The starting design is a nanobody (VHH) modelled against a largely helical surface of its target, a P27 family phage terminase small subunit from Lactobacillales.

Target sequence: MAISLTKIKNTLLSKIDKEDSVEVEKVERYIYLVKLLRHLTDIVDKEGATTVTNNGPQKFTKPHPALVELSKINSQLIALEKTFNFRPVVKDKAKLAVLKNSDDDKRVSLV

Starting nanobody: QVQLVESGGGSVQAGGSLRLSCAASGYIFMLAVFGWFRQAPGKEREGVAALNILLGKTYYADSVKGRFTVSLDNAKNTVYLQMNSLKPEDTALYYCAAIKDVLAPPFRPGSYDYWGQGTQVTVSA

The predicted pose of the binder on its target:
Amino acid sequence: MAISLTKIKNTLLSKIDKEDSVEVEKVERYIYLVKLLRHLTDIVDKEGATTVTNNGPQKFTKPHPALVELSKINSQLIALEKTFNFRPVVKDKAKLAVLKNSDDDKRVSLV
Amino acid sequence: QVQLVESGGGSVQAGGSLRLSCAASGYIFMLAVFGWFRQAPGKEREGVAALNILLGKTYYADSVKGRFTVSLDNAKNTVYLQMNSLKPEDTALYYCAAIKDVLAPPFRPGSYDYWGQGTQVTVSA
Repeated sequence: MAISLTKIKNTLLSKIDKEDSVEVEKVERYIYLVKLLRHLTDIVDKEGATTVTNNGPQKFTKPHPALVELSKINSQLIALEKTFNFRPVVKDKAKLAVLKNSDDDKRVSLV
Repeated sequence: QVQLVESGGGSVQAGGSLRLSCAASGYIFMLAVFGWFRQAPGKEREGVAALNILLGKTYYADSVKGRFTVSLDNAKNTVYLQMNSLKPEDTALYYCAAIKDVLAPPFRPGSYDYWGQGTQVTVSA
């Protein structure tokens, strides 16, 4: 079962600075591209990776037109993912830095 | 930077079961295919099972169909390989691999960008 678009979006939002509008817009674009990728994949699954094209009395077999678009979208998703400014998880380190501040260290070290 | 760490290998008698884990760190699951590969001494690395997370598709080598199951725990960022009805022929070093290309062939090792260190599975007759 494919991961939900909501789960993907929330995961990305949790890893970026939500106050950075450029990063937020990149999340929205990422989700749009995933939707499009899934839609075209469903079309290819239903219609097959090749199609028969009628040209009057003649028939051709050629790759499904969506395959080129799928390749382009996949490349765009990879490129877009590389541009994210993901924030590190620094809970323990940030907490230790705060504890090393003289006033805060004294209050926290009583625990 | 993506890191993959396998665990859960060990020794078991034929007919037994093991569950391998592949913990991913520094990785975004949404655009990924995870593959399990194995290599016995003197043999080529071969694909065993794969999971395309984005499309929700699973793939199995014929030699393991019905015995092995790949699954995902998204909360733990971990992919599992449940191996049942193990045979001596399943003895190998098992690797977890990942790629961020949902169009990649699932059992082609050269397509995968990230690899774990491997975990040994030994099945006694």

Numbering is sequential along each chain. The nanobody's CDR1 lays M30 on target T11 and L12, and L31 on target L77 and I78. In CDR2, I53 and L54 pack on target I3 and V34, while K57 forms a salt bridge with target D45. In CDR3, K100 pairs with target E81, and residues 101 to 103 gather around target N74.

All structures and binding outcomes here are computer predictions, not measurements. Each trial mutates the baseline, the best nanobody so far.

## Trial 1

Problem: Do L54N and L55E leave predicted affinity intact?

Solution: No, it drops sharply, and no reliable pose emerges. Both CDR2 leucines turn polar, and losing L54's greasy contact with target V34 may contribute.

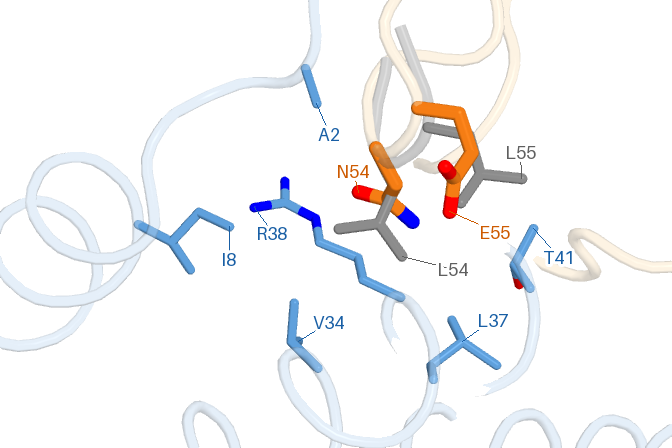
L54N and L55E overlaid on the earlier pose near target V34, R38 and T41, with old side chains gray, new ones orange and target residues blue. Throughout, dashed lines are the polar contacts of just the one model drawn; the text counts only contacts that most of the models share.

## Trial 2

Problem: Would L31F, L55W and G56N be worth keeping for binding?

Solution: No, predicted binding declines. All three add bulk, which could crowd the interface, but the pose is too uncertain to tell.

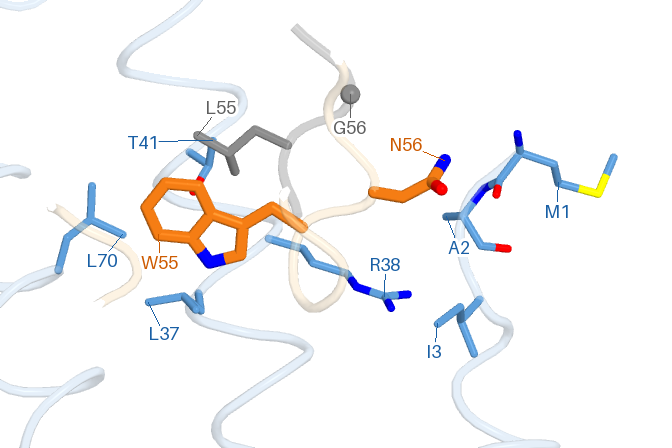
L55W and G56N near target M1, A2, R38 and T41.

## Trial 3

Problem: Describe the change in predicted affinity from I28V, L55M and L103F.

Solution: It falls, with no dependable pose. Baseline I28 and L55 contribute little contact, so one suspect is the rigid ring replacing L103 against target L70, S71 and N74.

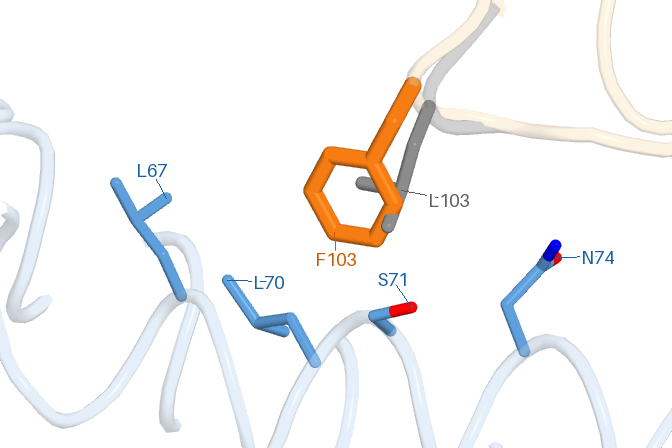
L103F beside target L70, S71 and N74.

## Trial 4

Problem: Does predicted affinity survive L54P, L55R and K57R?

Solution: It actually increases greatly, and this becomes the baseline. As the pose shifts, P54 packs on target L37 instead of V34, keeping the backbone hydrogen bond to target R38. Where L55 only grazed the surface, R55 lies on target L37 and T41 and hydrogen-bonds to T41. R57 packs on target T41 and bridges to both D42 and D45, whereas lysine reached only D45.

Arginine's long stem and broad charged tip seem suited to this mixed greasy and acidic helix, though the three mutations share the credit.

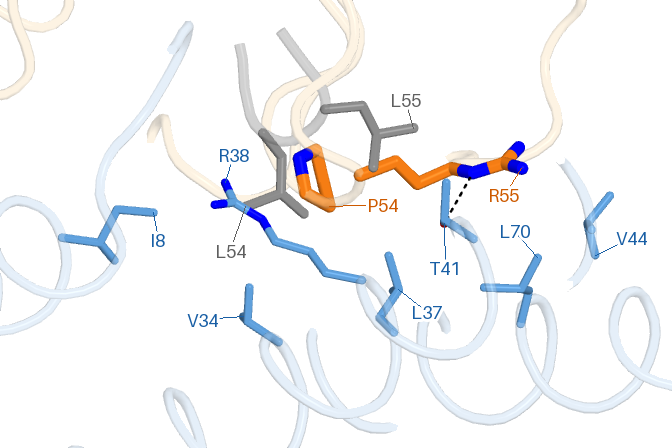
L54P and L55R near target V34, L37, R38 and T41.

## Trial 5

Problem: If G56A and V102A were adopted, would they be worth keeping?

Solution: Yes, predicted binding improves, and both join the baseline. A56 rests its methyl on target R38, which glycine only brushed. A102 gives up valine's packing on target L37 and N74 but retains the backbone hydrogen bond to the latter. The pose shifts, bringing I28 onto target K15 and K100 against target E81. Either mutation could be responsible.

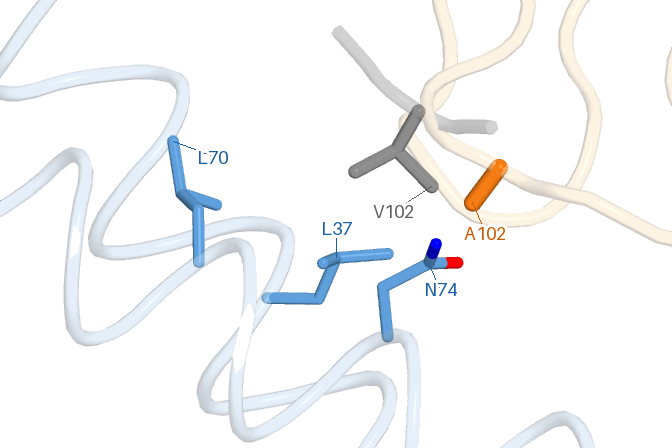
V102A near target L37, L70 and N74.

## Trial 6

Problem: How does predicted affinity change with M30G, L31R and R57K?

Solution: It falls steeply, leaving no trustworthy pose. Glycine cannot replace M30's packing on target I3, I8 and T11, and arginine brings charge where L31 meets target L12, Y30 and E81. The arginine pairing with target D42 and D45 also goes.

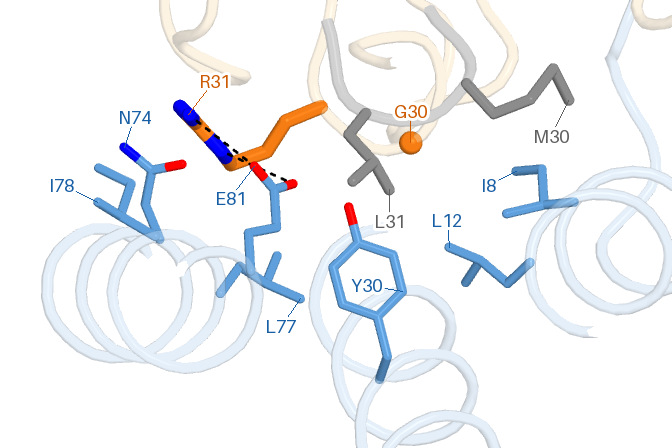
M30G and L31R near target I8, L12, Y30 and E81.

## Trial 7

Problem: Do P54R and R57N preserve predicted affinity?

Solution: No, it drops heavily, and the pose is unresolved. Short, neutral asparagine cannot form R57's salt bridges, and a long charged residue may fit poorly at 54.

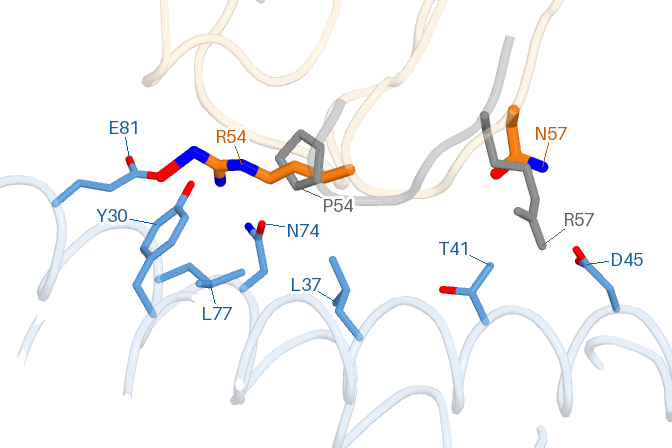
P54R and R57N near target Y30, L37, T41 and D45.

## Trial 8

Problem: Would P54I and D101N be worth adopting?

Solution: No, predicted binding declines sharply. I54 adds packing on target V34 and L37, while N101 keeps the hydrogen bond to target N74 but loses contact with target I78. The pose shifts and CDR1 loses contacts with target T11, K15 and Y30, perhaps outweighing the local gain.

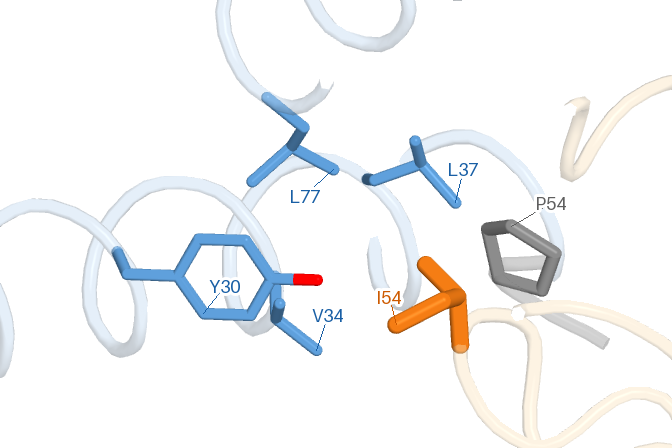
P54I beside target V34 and L37.

## Trial 9

Problem: Describe the predicted effect of A56V and L103R on affinity.

Solution: It falls a long way, with no credible pose. Valine may be too broad for A56's place against target R38, or arginine too polar for L103's place on target L70.

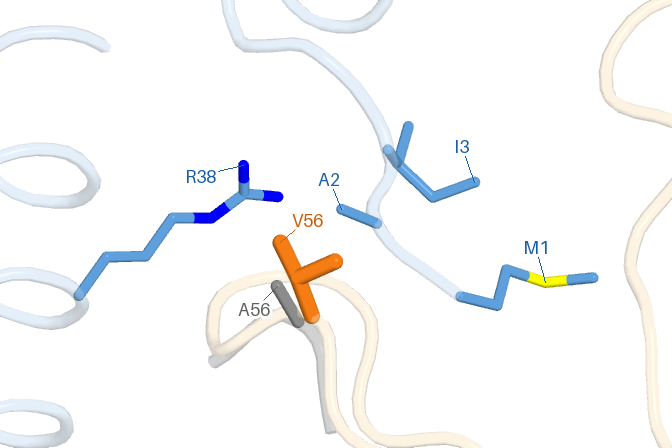
A56V overlaid on the earlier pose near target M1, A2, I3 and R38.

## Trial 10

Problem: Do L31W, P54L and K100H leave predicted affinity intact?

Solution: No, it drops. In a shifted pose, W31 holds none of leucine's contacts, while L54 keeps the backbone bond to target R38. H100, probably uncharged, offers target E81 only a hydrogen bond in place of lysine's salt bridge and packing.

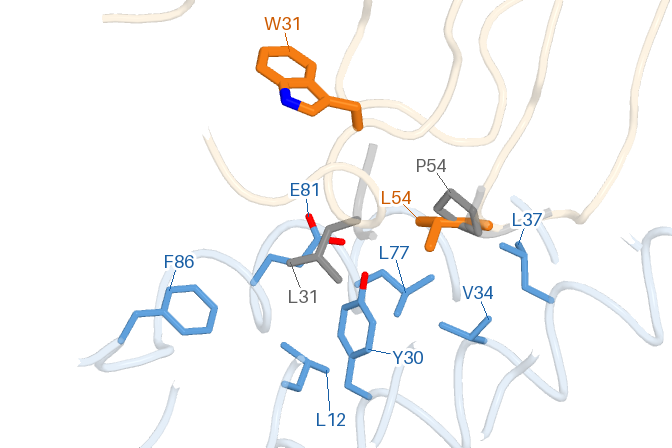
P54L and L31W near target L12, Y30, V34 and E81.

## Trial 11

Problem: Would L31M, P54L and R57K help binding?

Solution: No, predicted binding declines. The pose moves, M31 finds no steady partner, and K57 scarcely reaches target D42 and D45. L54 gains packing on target Y30 and R55 pairs with target D45, apparently without compensating.

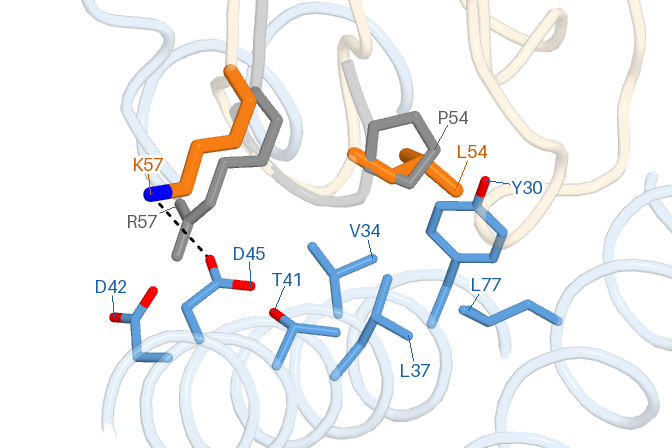
P54L and R57K near target Y30, T41, D42 and D45.

## Trial 12

Problem: What does L31P do to predicted affinity?

Solution: It falls sharply. Position 31 loses its packing on target L12, Y30 and E81. F29 takes over those partners, but M30 leaves target I8 and T11, and I28 leaves target K15. Proline's constrained backbone may distort CDR1, so the cost probably extends beyond one side chain.

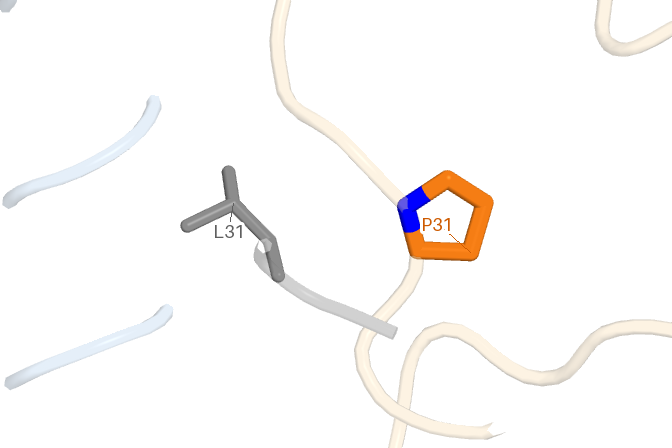
L31P with the old binder laid onto the new pose and no target residue close enough to draw.

## Trial 13

Problem: Does predicted affinity withstand I53L, P54I and R57M?

Solution: No, it drops steeply, and no pose is convincing. Methionine cannot form salt bridges with target D42 and D45, and the other two mutations may disturb the backbone that bonds to target R38.

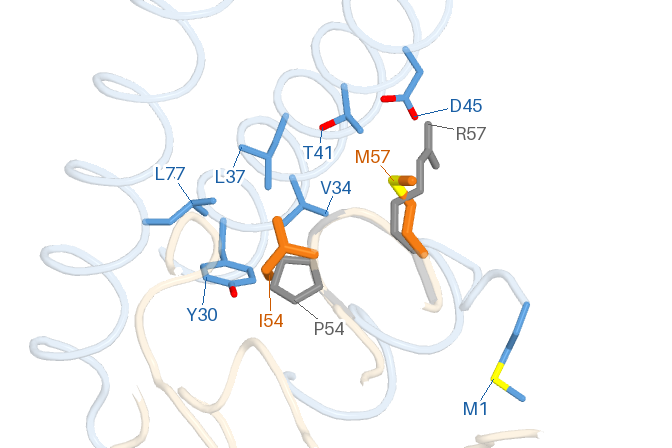
P54I and R57M overlaid on the earlier pose near target V34, L37, T41 and D45.

## Trial 14

Problem: If P54Y were adopted, would it be worth keeping?

Solution: No, predicted binding declines greatly. Tyrosine keeps the backbone bond to target R38, packs on target Y30, L37 and L77, and hydrogen-bonds to Y30. Yet the pose shifts, pulling M30 off target T11, L31 off target Y30 and D101 off target I78. Compact, rigid proline probably lets the three loops settle together better.

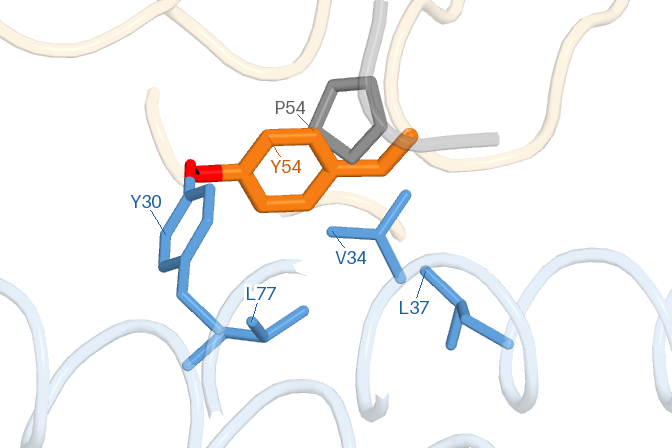
P54Y among target Y30, V34, L37 and L77.

## Trial 15

Problem: Describe the change in predicted affinity from F34L.

Solution: It rises, making this the baseline. Neither residue at this CDR1 position steadily touches the target, so contacts do not explain the gain. The pose shifts, possibly through altered packing within the nanobody.

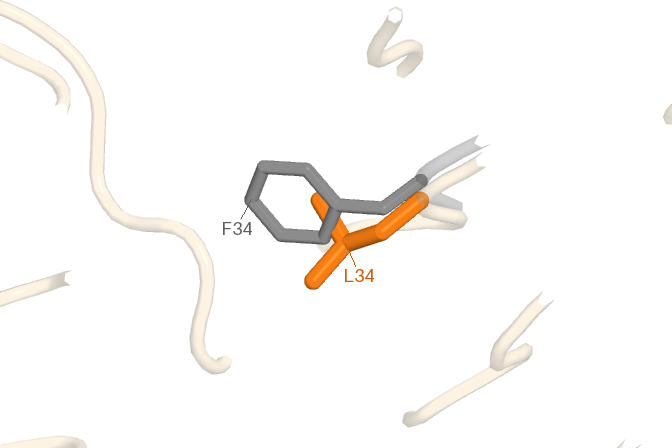
F34L, with no target residue close enough to draw.

## Trial 16

Problem: Do I53M and D101L leave predicted affinity intact?

Solution: No, it drops sharply, without a reliable pose. Leucine cannot make D101's side-chain hydrogen bond to target N74, and flexible methionine may fit target I3 and I8 less snugly than isoleucine.

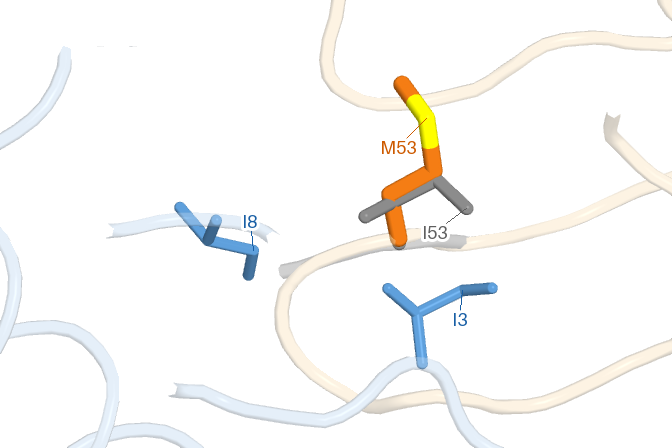
I53M overlaid on the earlier pose beside target I3 and I8.

## Trial 17

Problem: Would I53L, R55W and L103D be worth keeping?

Solution: No, predicted binding declines heavily, and the pose is uncertain. The mutations reshape the contact with target I3 and I8, replace the arginine bonded to target T41, and put a charge where leucine meets target L70. Any could contribute.

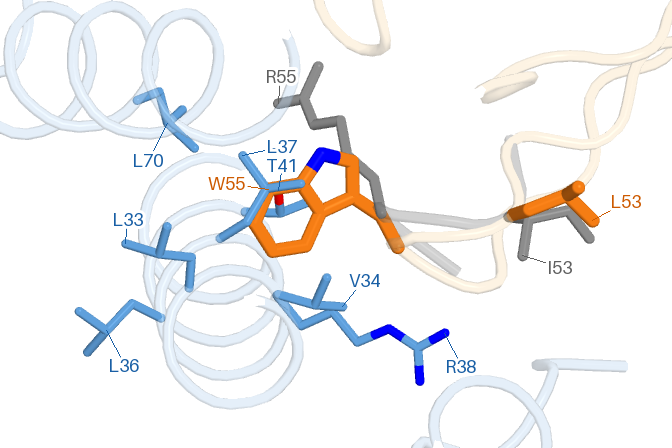
R55W and I53L overlaid on the earlier pose near target L37, R38 and T41.

## What the target wants

The best design comes from trial 15 and carries F34L, L54P, L55R, G56A, K57R and V102A. Its modelled interface is confident, and its predicted binding is far better than the start's.

Final nanobody: QVQLVESGGGSVQAGGSLRLSCAASGYIFMLAVLGWFRQAPGKEREGVAALNIPRARTYYADSVKGRFTVSLDNAKNTVYLQMNSLKPEDTALYYCAAIKDALAPPFRPGSYDYWGQGTQVTVSA

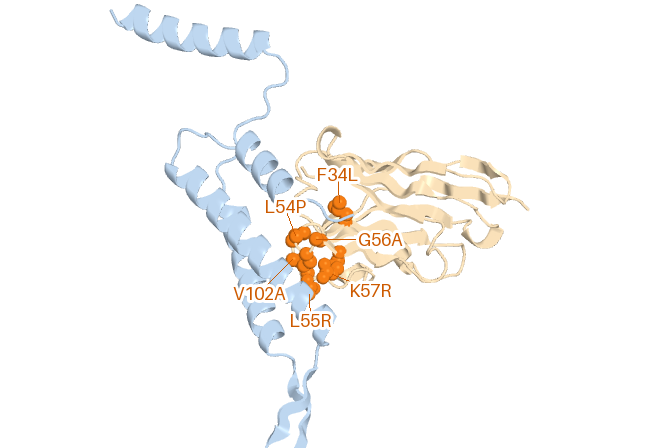
The final complex, with the target pale blue, the nanobody pale orange and side chains that differ from the start as orange spheres.

The predictions favor a CDR2 with isoleucine at 53 against target I3 and I8, proline at 54, and backbone hydrogen bonds from both to target R38. They favor arginine at 55 along target L37 and T41, alanine at 56, and arginine at 57 for target D42 and D45.

In CDR1, they favor hydrophobic side chains: I28 on target K15 and F86, M30 on target I3, I8 and T11, L31 on target L12 and Y30, and L34 away from the interface. In CDR3, they favor a positive K100 for target E81, D101 and the A102 backbone bonding to target N74, and a greasy L103 on target L70.

The clearest things to avoid are proline at 31 and tyrosine at 54, each tested alone. Evidence from combined mutations also argues, less firmly, against other replacements at those positions, losing R57, or placing charge at 103. Extra contacts at one residue need not improve predicted binding when the other loops lose theirs.